Client: The target is a putative lipoprotein from Bacillales, and the binder is an antibody Fv. Where do they meet?

Target sequence: MKKIVIPTLSIILLFGCSYEDEQDELGELSSEPLEVEIFLEPDVQVDESVEVETEVTQGGKPVDDAHEVEFEIRVADTEEGIFIEAEPQGDGIYSISYSFAEDGIYEVQSHVTARGMHIMPVETVKVHP

Starting design: VH: EVKLLESGPGLVQPSQTLSLTCTVSGFSLTDKAVSWVRQPPGKGLEWIAAITGAGSTDYNSALKSRLSINRDTSKSQVFLKMNSLQTEDTAIYFCTRMSFGEDGGYWGPGTMVTVSS VL: DIQMTQSPPSLSASLGDKVTITCQASQDIDTALAWYQQKPGKAPRQLIRYASKLVLGTPSRFSGSGSGRDFSFSISNVASEDIASYYCLQFIFLQTFGAGTKLEIK

Folding the sequences together gives this model.
């Protein structure tokens, strides 16, 4: 159903912030990286209304207190795209409804700010005529 | 129209507790995070605290032991407390709905706090 | 904690010049960087987000670039209304402003 691309940044973003330096304390959940996944059908049709979701968890538990969640949608290999604020759904899920007006290859990137971190995984979607 | 407005005591003495209020309009505090940023006279900007729409809080690590941020969502107010004031805490204090979305967020005009012995 | 080293601390330009300000992060922040303008006596205004993307309403003479640790901000065709202090902000982990750059017109 979905292609989950955890961005290389999620591991890099954990560069020593609260990572492992505090393992002797009661803060072990706060040292866990955020896990951010995008749920989107990899193949969709022009003008089809689809739900684009991102799931935010930490230590296997849902994160419902994100500071900001947006989706960036752009034609693949371009820099210019649109940003759409996602709606919280509970259980760590944030979503939008979207329809692609033109066929092509797109990138959908979530921008999640939560727990003092910013994580931005990317998925590719093919839009068929 | 989104607006934020800070209010505070103006002049306080060292060792006292600072209490600031940010009153917002045009959005619900349960929907958006609000942050505090300060600026000492003639100096740069320093982010100090935030409270999210869900009510969770983040703090600048150097100031965390002296800070608390709270809110009253029914009154559209965010509160910042800072204990054990020192003269170095003299600054303009801004509340802001910071965003990295296309419209770039919203800021209040700031309120000056002077900590004078 | 992530530190932002911003250069230069002050800058003097003539109208019509191109000026460039840099920020260097103490660690990789990908593109999680914004640029702010603060005119004297006013609140800051975000001009650029994600290193290079213009905030709605930002004039096209403003630009930004960079990723990882090294970032640049430029104003082409400097105008008198550009007299301000400029700050970078990292937002990959918590938030840290650079020390700022004061732009004056000579």
């Amino acid at each position: 159903m979905k292609k989950i691309v955890i961005p290389t940044l999620s591991i890099i973003l954990l560069f020593g912030c609260s990572y492992e330096d505090e393992q002797d304390e009661l803060g072990e959940l706060s040292s866990e990286p955020l896990e951010v996944e995008i749920f989107l059908e990899p193949d969709v049709q022009v003008d089809e209304s689809v739900e684009v979701e991102t799931e935010v968890t930490q230590g296997g538990k849902p994160v419902d207190d994100a500071h900001e969640v947006e989706f960036e949608i752009r034609v693949a290999d371009t820099e210019e795209g649109i940003f759409i604020e996602a709606e919280p759904q509970g259980d760590g899920i944030y979503s939008i409804s979207y329809s692609f007006a033109e066929d092509g290859i797109y990138e959908v990137q979530s921008h999640v700010t939560a727990r003092g971190m910013h994580i931005m995984p990317v998925e590719t979607v093919k839009v068929h005529p | 129209e989104v607006k934020l407005l800070e209010s505070g005591p103006g002049l306080v003495q060292p060792s006292q507790t600072l209490s600031l209020t940010c009153t917002v309009s045009g959005f619900s505090l349960t929907d958006k995070a609000v942050s505090w940023v300060r600026q000492p006279p003639g100096k740069g900007l320093e982010w100090i605290a935030a409270i999210t729409g869900a009510g969770s809080t983040d703090y600048n690590s150097a100031l965390k032991s002296r800070l608390s941020i709270n809110r009253d969502t029914s009154k559209s107010q965010v509160f910042l407390k800072m204990n054990s004031l020192q003269t170095e805490d003299t600054a303009i204090y801004f509340c802001t709905r910071m965003s990295f979305g296309e419209d770039g967020g919203y800021w209040g005009p700031g309120t000056m706090v002077t900590v004078s012995s | 904690d992530i530190q932002m080293t911003q250069s230069p601390p002050s800058l003097s330009a003539s109208l019509g010049d191109k000026v460039t300000i840099t920020c260097q992060a103490s660690q990789d922040i990908d593109t999680a960087l914004a640029w702010y303008q603060q005119k004297p006596g006013k609140a800051p205004r975000q001009l650029i987000r994600y290193a290079s993307k213009l905030v709605l309403g930002t004039p096209s003479r403003f630009s930004g670039s960079g990723s990882g640790r090294d970032f640049s901000f430029s104003i082409s065709n400097v105008a008198s209304e550009d007299i301000a202090s400029y700050y970078c902000l990292q937002f990959i982990f918590l938030q840290t402003f650079g020390a700022g750059t004061k732009l004056e017109i000579k």

Consultant: The site spans several strands and adjoining loops. The heavy chain meets the target's H67 and the acidic D65, E68 and E85, while the light chain covers target F83, H111 and the stretch from G116 to M120. Numbering is sequential along each chain. All structures and effects on binding here are computed, not measured. Each trial is compared with the reference, the best design so far.

Client: The first trial is light F91Y, in CDR-L3, where the phenylalanine rests against target H118. What happens?

Consultant: The modelled interface is about as good as before, so the edit is not kept. Tyrosine also rests against H118, suggesting that either ring serves. Heavy K32 and A33 gain hydrogen bonds with target H67, without a net benefit.

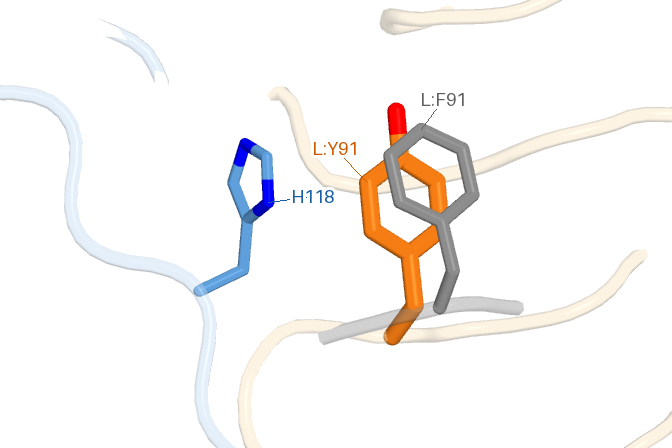
Light F91Y beside target H118, with the old side chain gray, the new one orange and target residues blue. Dashes in these pictures mark polar contacts in a single prediction; some don't hold up in repeat predictions, and the text doesn't count them.

Client: Heavy K32, in CDR-H1, forms a salt bridge with target E85. What about K32L?

Consultant: That is expected to hurt, and lysine stays. Leucine only grazes E85, and the binder shifts on the target. The likely cost is the charge pair, which a hydrocarbon side chain cannot supply.

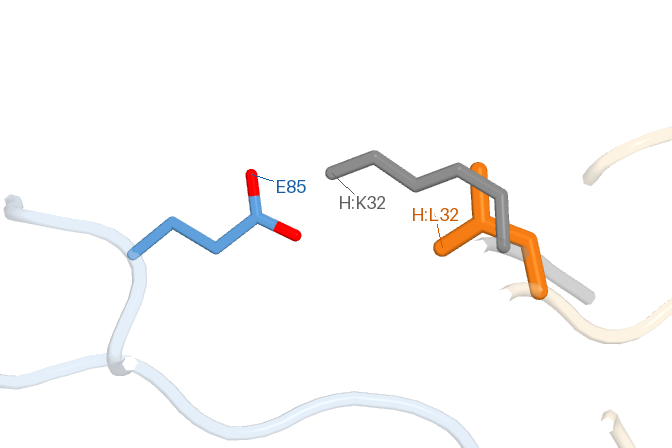
Heavy K32L beside target E85.

Client: Light D30, in CDR-L1, lies against target M120. How does D30Q fare?

Consultant: The prediction is essentially unchanged, so the reference stands. Glutamine lies against M120 too, so this contact seems not to need a negative charge.

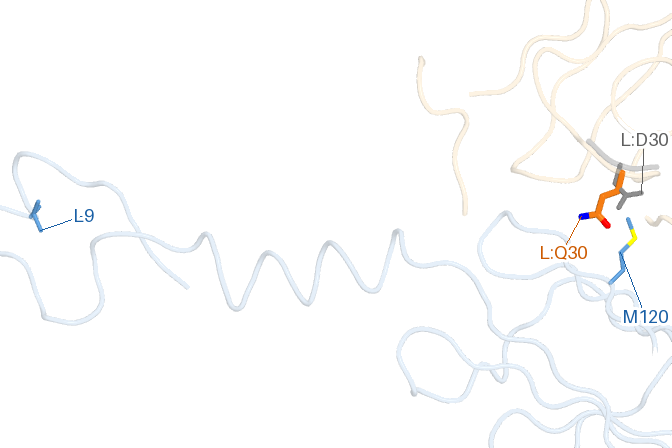
Light D30Q with target L9 and M120.

Client: Heavy D58, in CDR-H2, only brushes target R115 and G116. What does D58Y do?

Consultant: The modelled interface deteriorates, and the edit is dropped. Tyrosine makes fuller contact with both residues, but the binder moves. Accommodating the large, rigid ring may cost more than the contact returns.

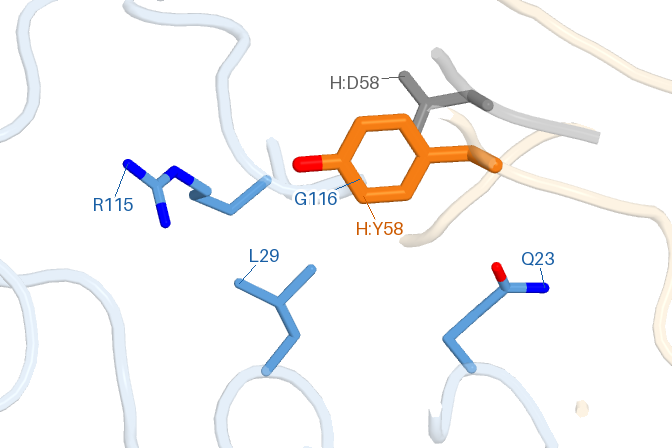
Heavy D58Y with target Q23, L29, R115 and G116.

Client: Heavy A33, in CDR-H1, sits against target H67. And A33S?

Consultant: It is expected to help, and this design becomes the reference. Serine keeps the contact, and its backbone hydrogen-bonds to H67. A small polar residue may settle the loop, though the same bond appears with light F91Y without benefit, so it cannot be the whole explanation.

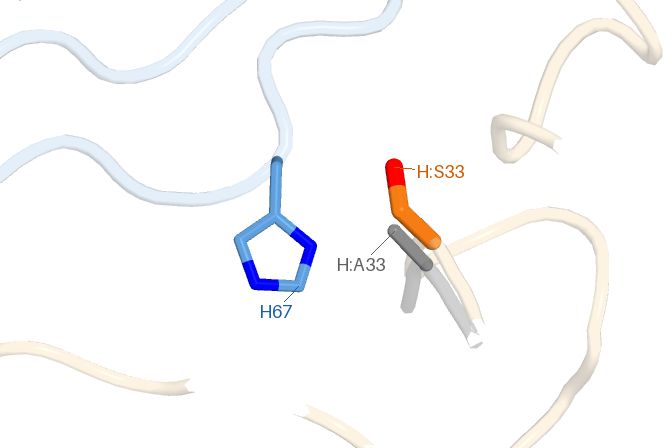
Heavy A33S beside target H67, with the old binder laid onto the new pose.

Client: Heavy K32 now touches target H67 and hydrogen-bonds to its backbone, besides pairing with target E85. What about K32N?

Consultant: The modelled interface deteriorates sharply, so lysine is retained. Asparagine makes no consistent contact with the target, and the binder repositions. Like leucine, it is shorter and uncharged, which suggests that lysine's reach and charge matter here.

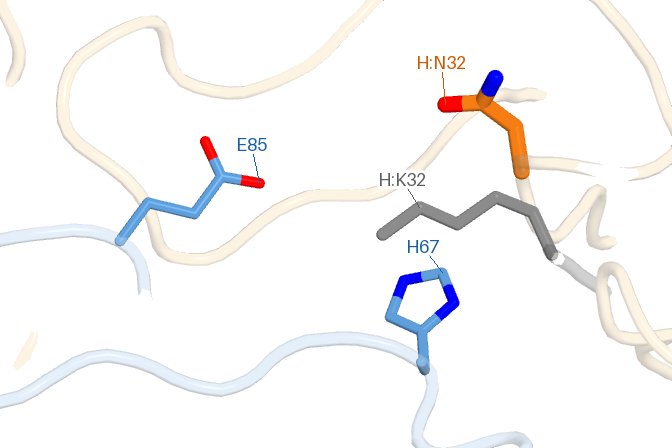
Heavy K32N with target H67 and E85.

Client: Heavy D58 is just within reach of target L29, R115 and G116. How does D58L do?

Consultant: The modelled interface improves, and the edit joins heavy A33S in the reference. Leucine nestles against all three residues. It probably offers a nonpolar surface to L29 and the hydrocarbon part of R115, in a shape that fits better than tyrosine's ring.

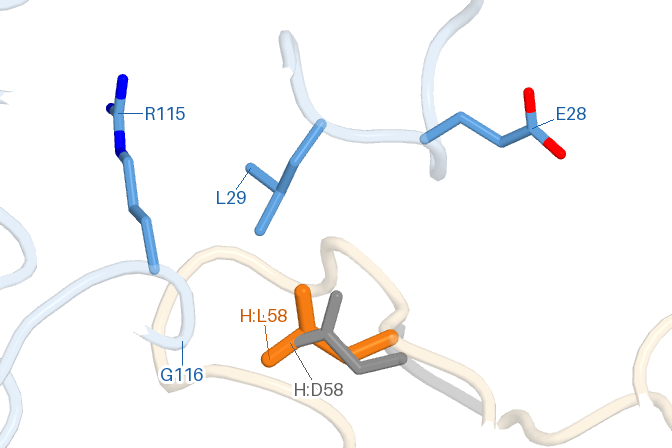
Heavy D58L with target E28, L29, R115 and G116.

Client: In CDR-H3, the backbone of heavy M98 hydrogen-bonds to target H67. What comes of M98L?

Consultant: No real change is predicted, and methionine stays. The binder shifts, but the bond survives, presumably because a main-chain contact can be made with either side chain.

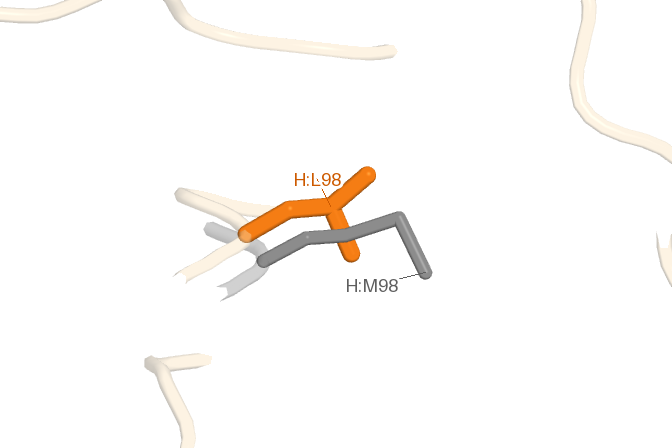
Heavy M98L, with no target residue close enough to be drawn.

Client: Heavy T52, in CDR-H2, now has only glancing contact with target L29 and D65. What about T52K?

Consultant: That is expected to hurt badly, and it is discarded. The variant cannot be placed reliably on the target, so there are no contacts to explain the result. Lysine might simply be too long for this spot, even with an acidic residue nearby.

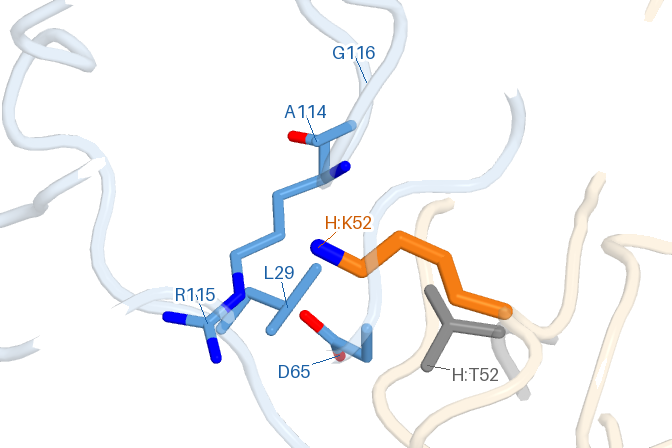
Heavy T52K, laid onto the earlier design's pose, with target L29, D65, A114, R115 and G116.

Client: Heavy S99, in CDR-H3, hydrogen-bonds to target E68. What does S99N bring?

Consultant: A large deterioration in the modelled interface, so serine remains. Asparagine scarcely meets target H67 and E68, the hydrogen bond is gone, and light Y50 loses contact with target M120. An amide can donate hydrogen bonds too, but the geometry here probably suits the shorter hydroxyl side chain.

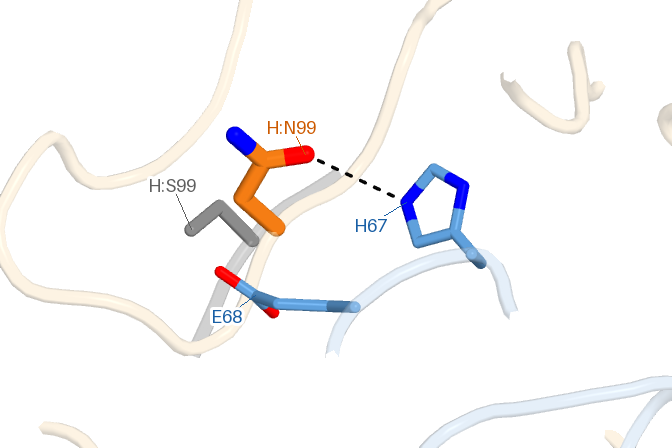
Heavy S99N with target H67 and E68.

Client: Light I92, in CDR-L3, shares a backbone-to-backbone hydrogen bond with target H118. How does I92K turn out?

Consultant: It is expected to hurt and is not carried forward. The bond persists, while heavy L58 loses contact with target G116. The local contacts don't explain this, though branched isoleucine may support the loop's shape better.

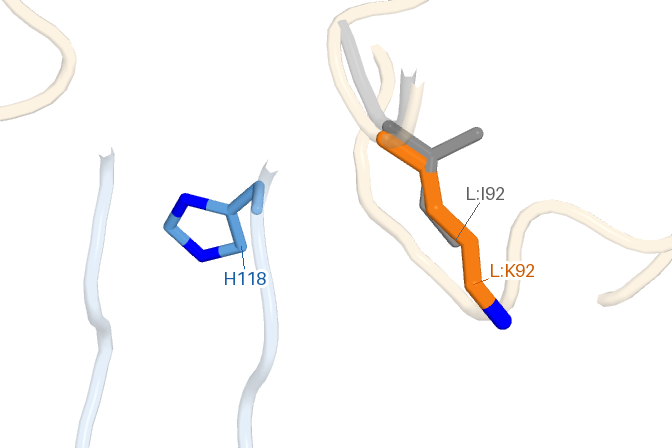
Light I92K beside target H118.

Client: Heavy F100, in CDR-H3, hydrogen-bonds to target E68 through its backbone. What about F100K?

Consultant: The modelled interface deteriorates severely, and the reference keeps phenylalanine. Lysine loses that bond and merely skims target H67, E68, E70 and T113. The binder shifts, heavy K32 and S33 lose their hydrogen bonds with H67, and light K53 ends up near target R74, another positive charge. The ring may be needed to hold CDR-H3 in shape.

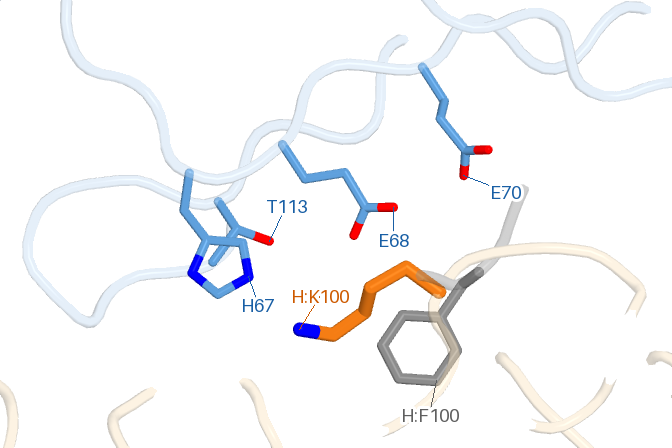
Heavy F100K with target H67, E68, E70 and T113.

Client: Heavy S33 touches target H67 and bonds to it through the backbone. What happens with S33R?

Consultant: This edit is expected to hurt, so serine stays. Arginine preserves both contacts, but heavy L58 comes away from target R115. Its bulk or charge may disturb the neighboring packing in a way that alanine and serine do not.

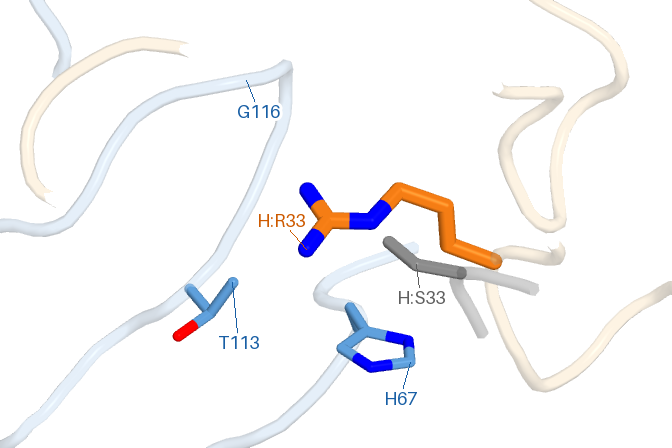
Heavy S33R with target H67, T113 and G116.

Client: Light Y50, in CDR-L2, presses against target F83, H111, H118 and M120, and hydrogen-bonds to H111. And Y50V?

Consultant: The modelled interface deteriorates greatly, and the edit is rejected. Valine hardly reaches H111, H118 and M120, and loses both F83 and the hydrogen bond. It is probably too small to span this largely aromatic patch, and it has no hydroxyl.

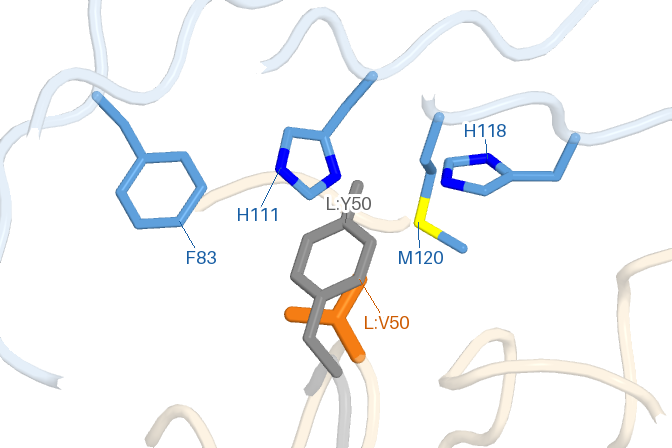
Light Y50V with target F83, H111, H118 and M120.

Client: Heavy S56, in CDR-H2, currently leans on target L29. What does S56G do?

Consultant: It is expected to help, and it enters the reference. Glycine itself has only faint contact with target L26, G27 and L29. However, heavy A54 now rests on L26, and heavy A54 and G55 gain backbone-to-backbone hydrogen bonds with L26 and G27, respectively. Heavy L58 gives up target G116. Glycine's small size and flexibility plausibly let the two loops pair closely.

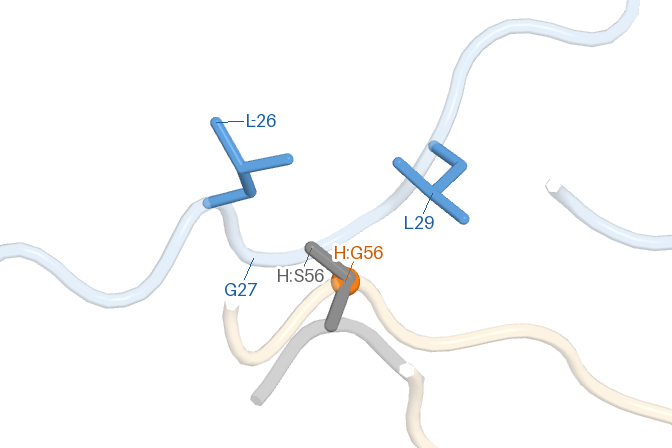
Heavy S56G with target L26, G27 and L29.

Client: Which design is best overall?

Consultant: The one carrying heavy A33S, S56G and D58L, with the light chain unchanged. Its modelled interface is greatly improved over the start and is predicted with confidence.

Final design: VH: EVKLLESGPGLVQPSQTLSLTCTVSGFSLTDKSVSWVRQPPGKGLEWIAAITGAGGTLYNSALKSRLSINRDTSKSQVFLKMNSLQTEDTAIYFCTRMSFGEDGGYWGPGTMVTVSS VL: DIQMTQSPPSLSASLGDKVTITCQASQDIDTALAWYQQKPGKAPRQLIRYASKLVLGTPSRFSGSGSGRDFSFSISNVASEDIASYYCLQFIFLQTFGAGTKLEIK

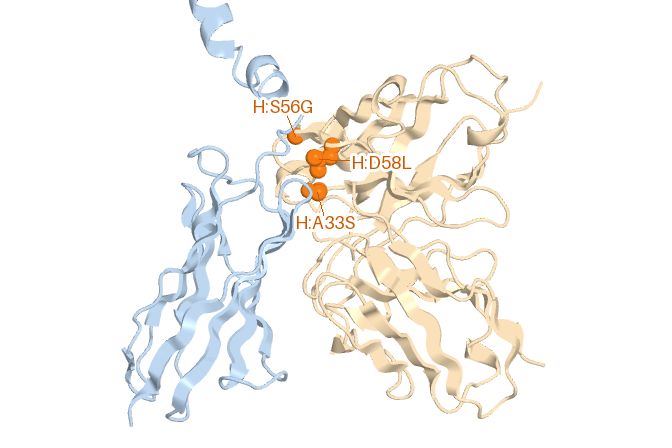
The whole final complex, with the target pale blue, the binder pale orange and the side chains that differ from the start as orange spheres.

Client: So what does this target want from a binder?

Consultant: The predictions favor precisely placed partners for its acidic residues: a long, positive lysine at heavy 32 for target E85, and a small hydroxyl at heavy 99 for target E68. In the final model, heavy K64 and R71 and light R49 and K53 also form salt bridges, with target E28, E25, E70 and E72 respectively, though no trial tests them.

For packing, they favor tyrosine at light 50 against target F83, H111 and H118, leucine at heavy 58 against target L29 and R115, and a small serine at heavy 33 beside target H67. Backbone bonds carry much of the rest, and appear best supported by glycine at heavy 56, phenylalanine at heavy 100 and isoleucine at light 92. Light 30, light 91 and heavy 98 tolerate the modest edits tried.

The predictions argue against shortening and neutralizing heavy K32, shrinking light Y50, or putting an amide at heavy 99, arginine at heavy 33 or tyrosine at heavy 58. They also disfavor adding positive charge merely because the target is acidic: lysine at heavy 52, heavy 100 or light 92 is expected to hurt in each case.